User: The target is a glyoxalase/bleomycin resistance protein/dioxygenase from Alphaproteobacteria.

Target sequence: MILELHHIQLAMPEGEEQAARTFYCDVLGLCEVDKPEELRSRGGAWFESGSVKVHLGVETPFAPAKKAHPAFRVEKLDRAIAALQSRGIGFRFDTDLPGVRRIYVSDPFGNRIELLELI

Starting antibody Fv, numbered sequentially along each chain: VH: QLQLQESGPGLVKPSETLTLTCTVSGGSISAGGVMWVWIRQPPGKGLEWIGHISYGGNTDYNPSLKSRVTVSVDTSKNQFSLKLNSVAATDTALYYCARASLLDDGFAFDIWGQGTLVTVSS VL: QSALTQPASVSGSPGQSITISCTGTSSDKVQEEYVSWYQQHPGKAPELMIYKVNKRPSGVSDRFSGSKSGNTASLTISGLQAEDEADYYCSSLDNSGNRVFGGGTKLTVL

The predicted pose of the binder on its target:
């Protein structure tokens, strides 16, 4: 039936592709990839690293989900935290889930993102 | 070799703006992997983080002070500065500049200035 | 009022070991993985003694060591010497990643 997660779709405001690149490439270390030609006029941006695929699509009117979010496993959470600190990006520790270290961060649009490291 | 020195007024009147400057010598303020930090210590009391500016120019501030504080860099003078608006007697403190270095994936304050006392009084 | 609680004072005789504790408040858990320790002699600036819980910067004596257990970090000074008499501050991050300091501990060498 289901084999794997192919990609995650997040929403973004119209015209904010540079803010998306700044966060998903420069902060999170993903690489922007070209959208298929048929989809380029819709706006948004696609980001990948290995099997991780994140699609940001324009939604009008835009409002970020308050609870729904992706969780990304990181190699070393302390390096992710240092990158956020160096860029003045706020985050919040969460210790409620056994077996992981994790933080929550908001992307530029208010989408919640979870970053975690398995203990 | 790298040294930090605070400079600015020792006396500031209530409601005015406190401006302090930290001069970096023996190294570049544009060095990667560091943040430039302001920390204060009221007389007879403990240390309080005010805020910092990263090597990329991004700032972060203590939430209790955020509405009144600005930290900035002047790369041509190899200096960074603190502005604290609308000062009150409770802002009387010894003010330190410091460098935070990334050590084993965490920031710690590895170089400090000597500190400068600022008194807020009429 | 500090987000990190330290004893106000500790004392020891030359050659002994002493331990200073640093505990987060019930409302803000300390991020013990980010604990650093600073020594401050009277009239002097603080100096970094320990970072990332238990690591020493170059030039700091191996008489200084750090550890953690639960919501408490500890600084241990072995072979106590007169020049160790100073104020000691712990520092870490709160749950929102803000830098916080303990209230400080005065170490007296008897």
């Amino acid at each position: 039936m289901i084999l794997e997660l192919h990609h995650i779709q997040l929403a973004m405001p119209e015209g904010e592709e540079q803010a998306a690149r700044t966060f998903y490439c420069d902060v999170l270390g993903l690489c922007e990839v070209d959208k298929p030609e048929e989809l380029r006029s819709r706006g948004g941006a696609w980001f990948e690293s290995g099997s991780v695929k994140v699609h940001l699509g324009v939604e009008t009117p835009f409002a970020p989900a308050k609870k729904a979010h992706p969780a990304f496993r990181v190699e070393k959470l302390d390096r992710a935290i240092a990158a956020l600190q160096s860029r003045g990006i706020g985050f919040r520790f969460d210790t409620d889930l056994p077996g992981v270290r994790r933080i929550y961060v908001s992307d530029p649009f208010g989408n919640r993102i979870e970053l975690l490291e398995l203990i | 070799q790298l040294q930090l020195q605070e400079s600015g007024p020792g006396l500031v009147k209530p409601s005015e703006t406190l401006t302090l400057t930290c001069t970096v010598s023996g190294g570049s303020i544009s060095a990667g992997g560091v943040m430039w930090v302001w920390i204060r210590q009221p007389p007879g009391k403990g240390l309080e983080w005010i805020g910092h500016i990263s090597y990329g120019g991004n700032t972060d501030y203590n939430p209790s002070l955020k509405s009144r504080v600005t930290v900035s860099v002047d790369t041509s003078k190899n200096q960074f500065s603190l502005k604290l608006n609308s000062v009150a007697a409770t802002d009387t403190a010894l003010y330190y500049c410091a460098r935070a270095s990334l050590l084993d994936d965490g920031f710690a304050f590895d170089i400090w200035g000597q500190g400068t006392l600022v008194t807020v009084s009429s | 009022q500090s987000a990190l609680t330290q004893p106000a004072s500790v004392s020891g005789s030359p050659g002994q070991s002493i331990t200073i504790s640093c505990t987060g408040t019930s409302s803000d858990k300390v991020q013990e993985e980010y604990v650093s320790w600073y020594q401050q002699h009277p009239g002097k600036a603080p100096e970094l003694m320990i970072y990332k819980v238990n690591k020493r910067p170059s030039g700091v004596s191996d008489r200084f060591s750090g550890s953690k257990s639960g919501n408490t970090a500890s600084l241990t000074i072995s072979g106590l010497q007169a020049e160790d008499e100073a104020d000691y501050y712990c520092s870490s991050l709160d749950n929102s990643g803000n830098r916080v300091f303990g209230g400080g501990t005065k170490l007296t060498v008897l």

Reply: Every structure and outcome here is a model's prediction, not an experimental measurement.

User: The first step is H:D105G, in heavy-chain CDR-H3. H:Asp105 forms salt bridges with target Lys76 and Arg79 and rests against Asp78. Should the variant keep, gain or lose binding?

Reply: It is likely to lose a great deal, and no reliable complex emerges. Glycine removes the negative charge that probably anchors this loop to the two basic residues.

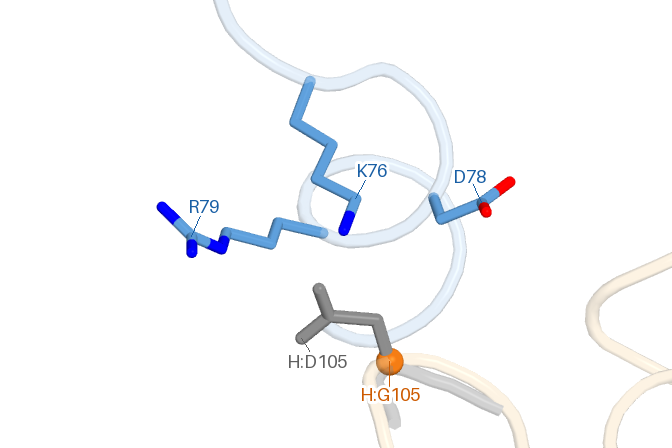
H:D105G overlaid on the earlier pose, with the old residue gray, the new one orange, and target Lys76, Asp78 and Arg79 blue. The close-ups each come from a single predicted structure, whose polar contacts are dashed; the text goes by what most predictions agree on, which may be fewer bonds.

User: Any binding penalty from combining H:N58D with light-chain L:K29N, L:Y34K and L:D94M?

Reply: H:Asn58 lies against target Arg87, while L:Lys29 and L:Asp94 graze target Thr95 and Phe93, respectively. L:Tyr34 hydrogen-bonds to target Asp78 and contacts Ile81 and Phe93. A large penalty is predicted, with no dependable placement. Losing the tyrosine may matter, but the four changes cannot be separated.

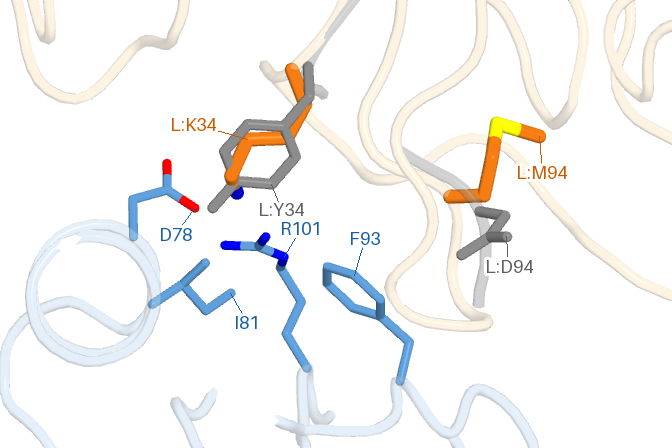
L:Y34K and L:D94M overlaid on the earlier pose, near target Asp78, Ile81 and Phe93.

User: Would ordering L:Q31I, L:Y34W, L:N95G and L:S96D together give me a better binder?

Reply: Besides the L:Tyr34 contacts, this involves L:Gln31 against target Phe93, a backbone hydrogen bond from L:Asn95 to that same residue, and a hydrogen bond from L:Ser96 to target Arg92. No, expect a much worse binder, with no clear pose. Disturbing CDR-L1 and CDR-L3 together may undo their fit around the phenylalanine.

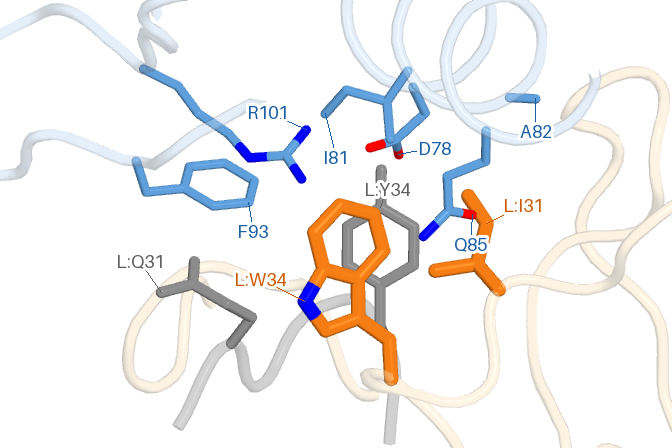
L:Y34W and L:Q31I near target Asp78, Ile81 and Phe93.

User: Is L:N95R alone expected to keep, gain or lose binding? It replaces the CDR-L3 asparagine whose backbone pairs with target Phe93.

Reply: It is likely to lose binding. The antibody sits differently, and the arginine only brushes target Ala82. The asparagine may support a loop shape that allows the backbone pairing.

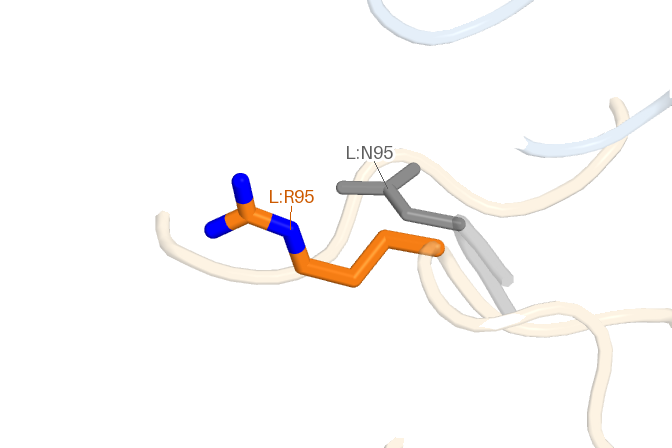
L:N95R, with the old binder overlaid on the new pose.

User: Any penalty from L:Y34H alone, at the CDR-L1 tyrosine touching target Asp78, Ile81 and Phe93?

Reply: Yes, a heavy predicted penalty, and the placement becomes uncertain. Histidine is shorter and more polar, so it probably cannot both reach the aspartate and cover the hydrophobic pair.

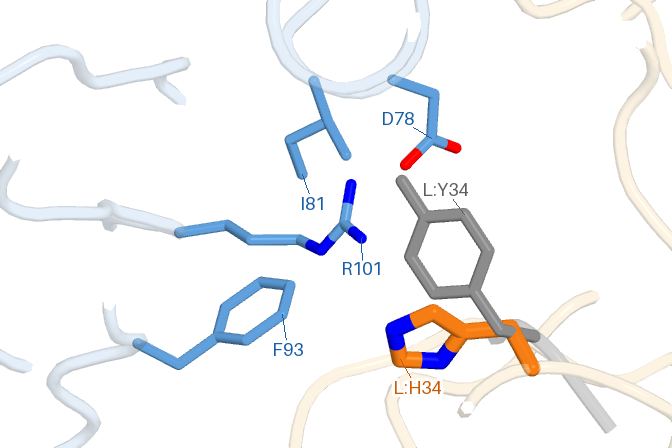
L:Y34H beside target Asp78, Ile81 and Phe93.

User: Would H:H52A, H:D104S, L:Y34R and L:L93K together make a better binder?

Reply: H:His52 and H:Asp104 lightly touch target Gln85 and Lys76, respectively, while L:Leu93 joins L:Tyr34 against target Phe93. No, the prediction is a far worse binder without a settled pose. Two positive charges at a hydrophobic patch are a plausible cause, though neither is isolated.

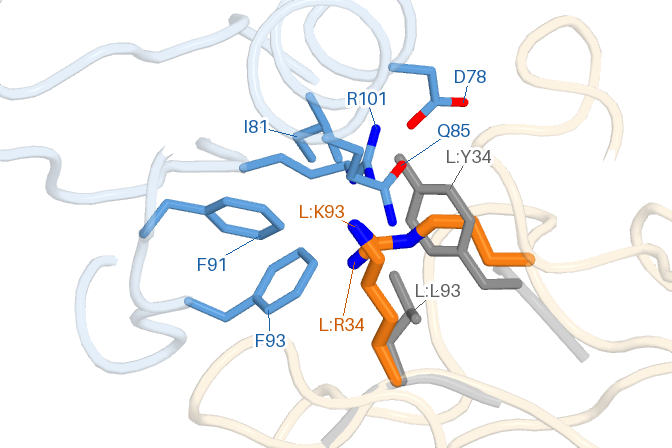
L:Y34R and L:L93K overlaid on the earlier pose, near target Asp78, Ile81 and Phe93.

User: In CDR-L3, L:Ser96 hydrogen-bonds to target Arg92. Should L:S96N keep, gain or lose binding?

Reply: It is likely to gain binding, so this variant replaces the start as the baseline. Asparagine bonds to the same arginine. Its amide may offer better geometry, but the contacts alone don't explain the gain.

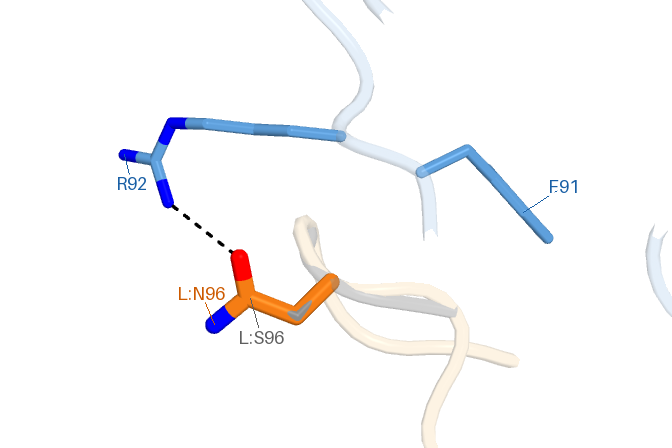
L:S96N beside target Phe91 and Arg92.

User: Any penalty from H:D105R? In this baseline, the aspartate touches target Asp78 and forms a salt bridge with Arg79.

Reply: Yes, a severe one is predicted, with no trustworthy complex. Reversing the charge probably turns attraction to that arginine into repulsion.

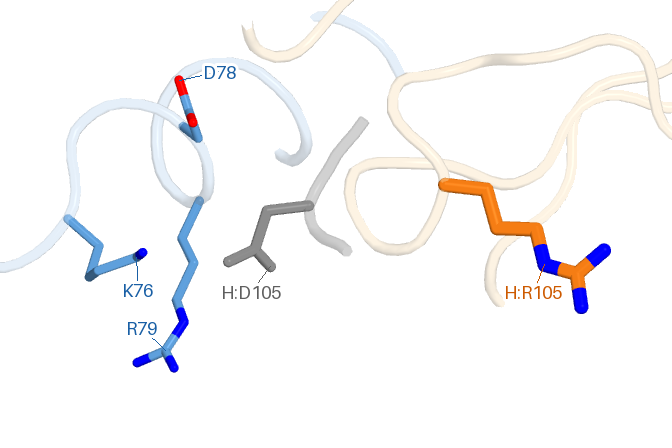
H:D105R overlaid on the earlier pose, near target Lys76, Asp78 and Arg79.

User: Would I get a better binder from H:F107T, L:K29N, L:Y34R and L:N96Y together?

Reply: H:Phe107 rests on target Ala82 and Gln85, L:Lys29 grazes target Thr95, L:Tyr34 spans target Asp78, Ile81 and Phe93, and L:Asn96 bonds to target Arg92. No, expect a much worse one, with its position unresolved. Removing two aromatic contacts with the target's helix could be responsible, although no single change can be blamed.

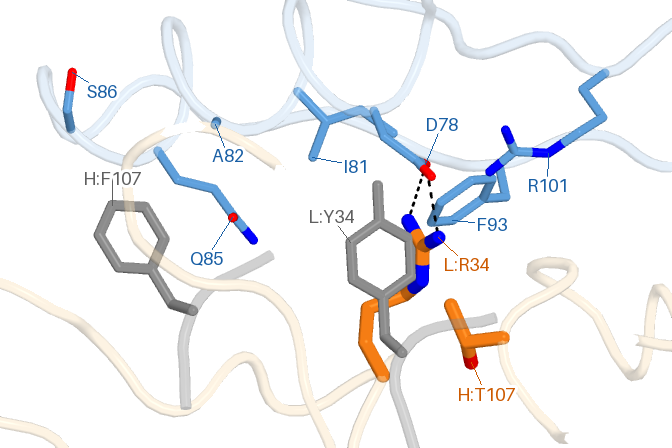
L:Y34R and H:F107T near target Asp78, Ile81, Ala82, Gln85 and Phe93.

User: L:Gly97 in CDR-L3 skims target Gln85, Phe91 and Phe93. Is L:G97D expected to keep, gain or lose binding?

Reply: It is likely to lose binding sharply, and no convincing pose remains. There may be little room for a side chain here, especially a charged one beside two aromatic residues.

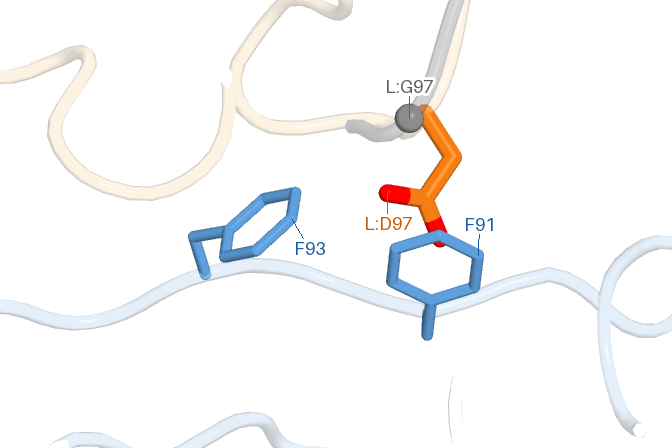
L:G97D overlaid on the earlier pose, beside target Phe91 and Phe93.

User: Any penalty from H:D105E, which lengthens the acid touching target Asp78 and Arg79?

Reply: Yes, a penalty is predicted. Glutamate forms salt bridges with target Lys76 and Arg79, but also brings its charge close to Asp78. That repulsion may outweigh the extra bridge, suggesting that length matters as well as charge.

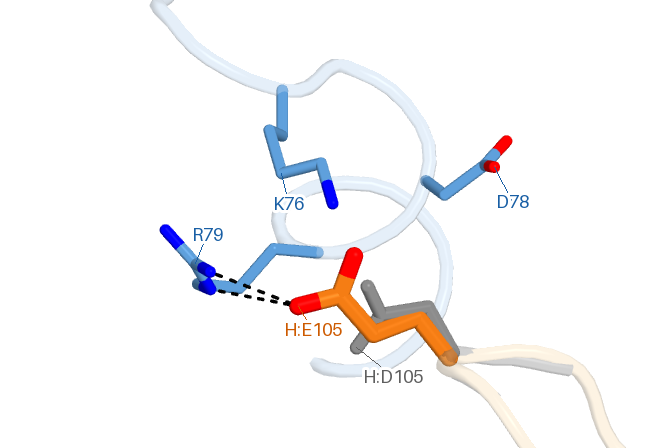
H:D105E beside target Lys76, Asp78 and Arg79.

User: L:Glu32 in CDR-L1 has no consistent target contact. Would ordering L:E32F give me a better binder?

Reply: No, a roughly equivalent one is expected, so the baseline stays. Phenylalanine finds no lasting partner either. Elsewhere, L:Asn95 gains packing against target Phe93 and a hydrogen bond to its backbone, without a clear net benefit.

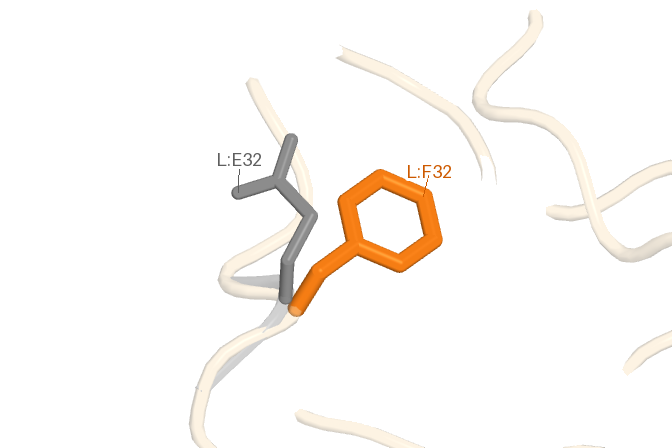
L:E32F, with no target residue near enough to draw.

User: H:Ser54 in CDR-H2 hydrogen-bonds to the backbone of target Ser86. Should H:S54Y keep, gain or lose binding?

Reply: It is likely to lose binding. Tyrosine leans on target Ser86 but drops the hydrogen bond, and the packing seems a poor substitute for a small, well-placed hydroxyl.

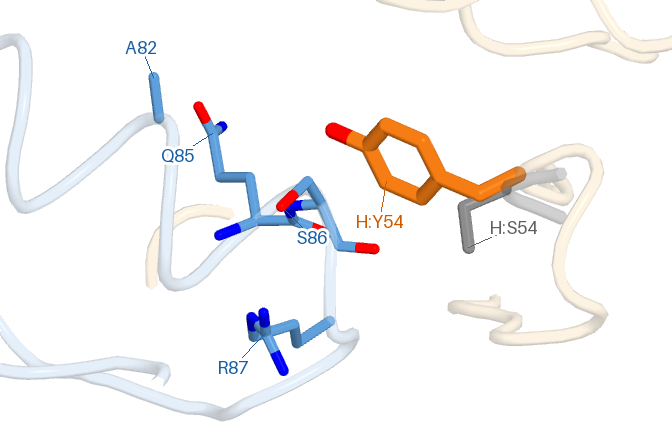
H:S54Y near target Ala82, Gln85, Ser86 and Arg87.

User: Any penalty from H:L102I, where the CDR-H3 leucine sits against target Ala82?

Reply: Yes, a large predicted penalty, with no reliable docking. Isoleucine is similarly hydrophobic but branches nearer the backbone, which might distort the loop. The lone contact doesn't explain so large an effect.

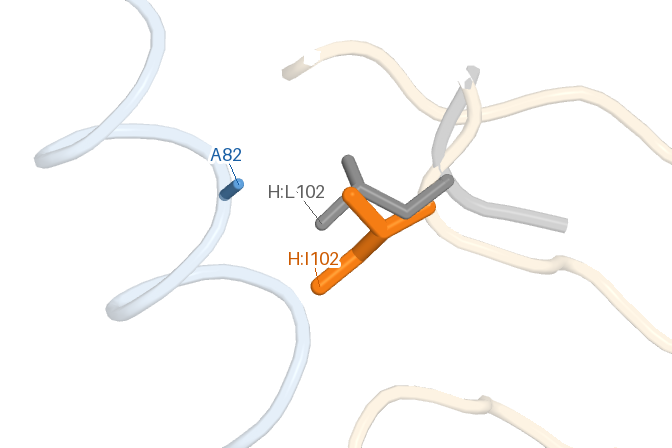
H:L102I beside target Ala82.

User: Would combining H:S54R, L:K29E, L:D94L and L:G97S give me a better binder?

Reply: H:Ser54 bonds to target Ser86. The others make glancing contacts: L:Lys29 with target Thr95, L:Asp94 with target Phe93, and L:Gly97 with target Gln85, Phe91 and Phe93. No, a far worse binder is predicted, lacking a definite pose. Replacing H:Ser54 or L:Gly97 also hurts in earlier steps, so either may contribute, though these substitutes differ.

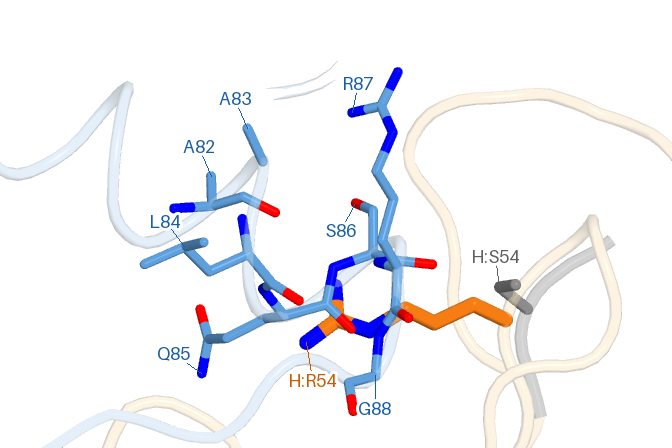
H:S54R overlaid on the earlier pose, near target Gln85, Ser86 and Arg87.

User: L:Arg99 in CDR-L3 has no stable contact with the target. Is L:R99Y expected to keep, gain or lose binding?

Reply: It is likely to gain binding, and the change joins L:S96N in the baseline. Tyrosine hydrogen-bonds to target Gln85, perhaps because its rigid ring holds a polar group where the flexible arginine does not settle.

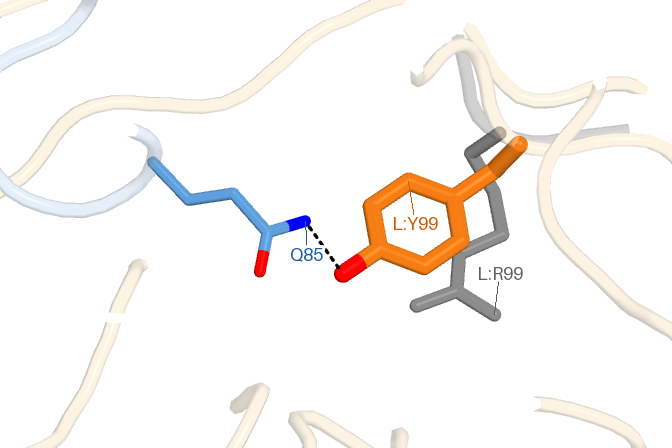
L:R99Y beside target Gln85.

User: Any penalty from H:Y55K, H:D60Y, H:G106L and L:Q31R together?

Reply: H:Tyr55 and H:Asp60 in CDR-H2 and H:Gly106 in CDR-H3 lack persistent target contacts, while L:Gln31 touches target Phe93. No penalty is predicted; it's a bonus, and all four changes enter the baseline.

H:Tyr60 lies on target Gly88 and Gly90, H:Leu106 meets target Asp78, H:Lys55 brushes target Ser86, and L:Arg31 stays against target Phe93. Elsewhere, L:Glu32 gains a salt bridge with target Arg101, while L:Glu33 nears the like charge of target Asp78. That aspartate loses its bridge to L:Lys52 and its contact with H:Asp105, and H:Leu102 no longer packs against target Ala82. The added contacts, including a flat ring over exposed glycines, may outweigh these costs, but no change earns the credit alone.

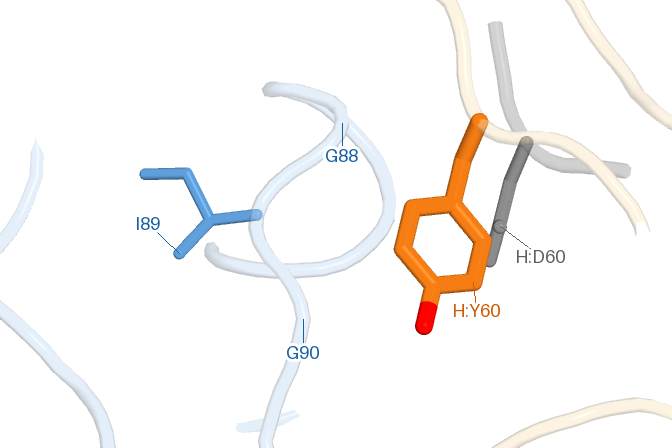
H:D60Y beside target Gly88, Ile89 and Gly90.

User: Which design is best overall, and what does this target want?

Reply: The best carries H:Y55K, H:D60Y, H:G106L, L:Q31R, L:S96N and L:R99Y. It is predicted to bind far better than the start, with a confidently modelled interface.

Its sequence: VH: QLQLQESGPGLVKPSETLTLTCTVSGGSISAGGVMWVWIRQPPGKGLEWIGHISKGGNTYYNPSLKSRVTVSVDTSKNQFSLKLNSVAATDTALYYCARASLLDDLFAFDIWGQGTLVTVSS VL: QSALTQPASVSGSPGQSITISCTGTSSDKVREEYVSWYQQHPGKAPELMIYKVNKRPSGVSDRFSGSKSGNTASLTISGLQAEDEADYYCSSLDNNGNYVFGGGTKLTVL

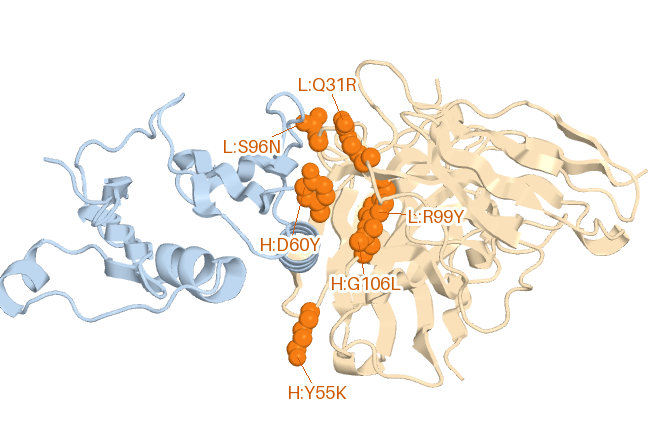
The whole final complex, with the target pale blue, the binder pale orange and side chains differing from the start as orange spheres.

Along the target's helix, the predictions favor a short acid, H:Asp105, at target Arg79, and a small hydroxyl, H:Ser54, at target Ser86. They favor aromatic residues too: L:Tyr34 linking target Asp78, Ile81 and Phe93, and L:Tyr99 bonding to target Gln85. H:Phe107 on the helix and H:Tyr60 on the following glycines also appear suitable, though they change only in combinations.

Around target Phe93, the preferred arrangement keeps hydrophobic L:Leu93, the backbone pairing of L:Asn95 and tiny L:Gly97. L:Asn96 outperforms serine, although its bond to target Arg92 is not among the final contacts.

The predictions argue against removing, reversing or lengthening the acid at H:Asp105, replacing L:Tyr34, putting bulk at H:Ser54 or an acid at L:Gly97, and assuming that isoleucine can stand in for H:Leu102.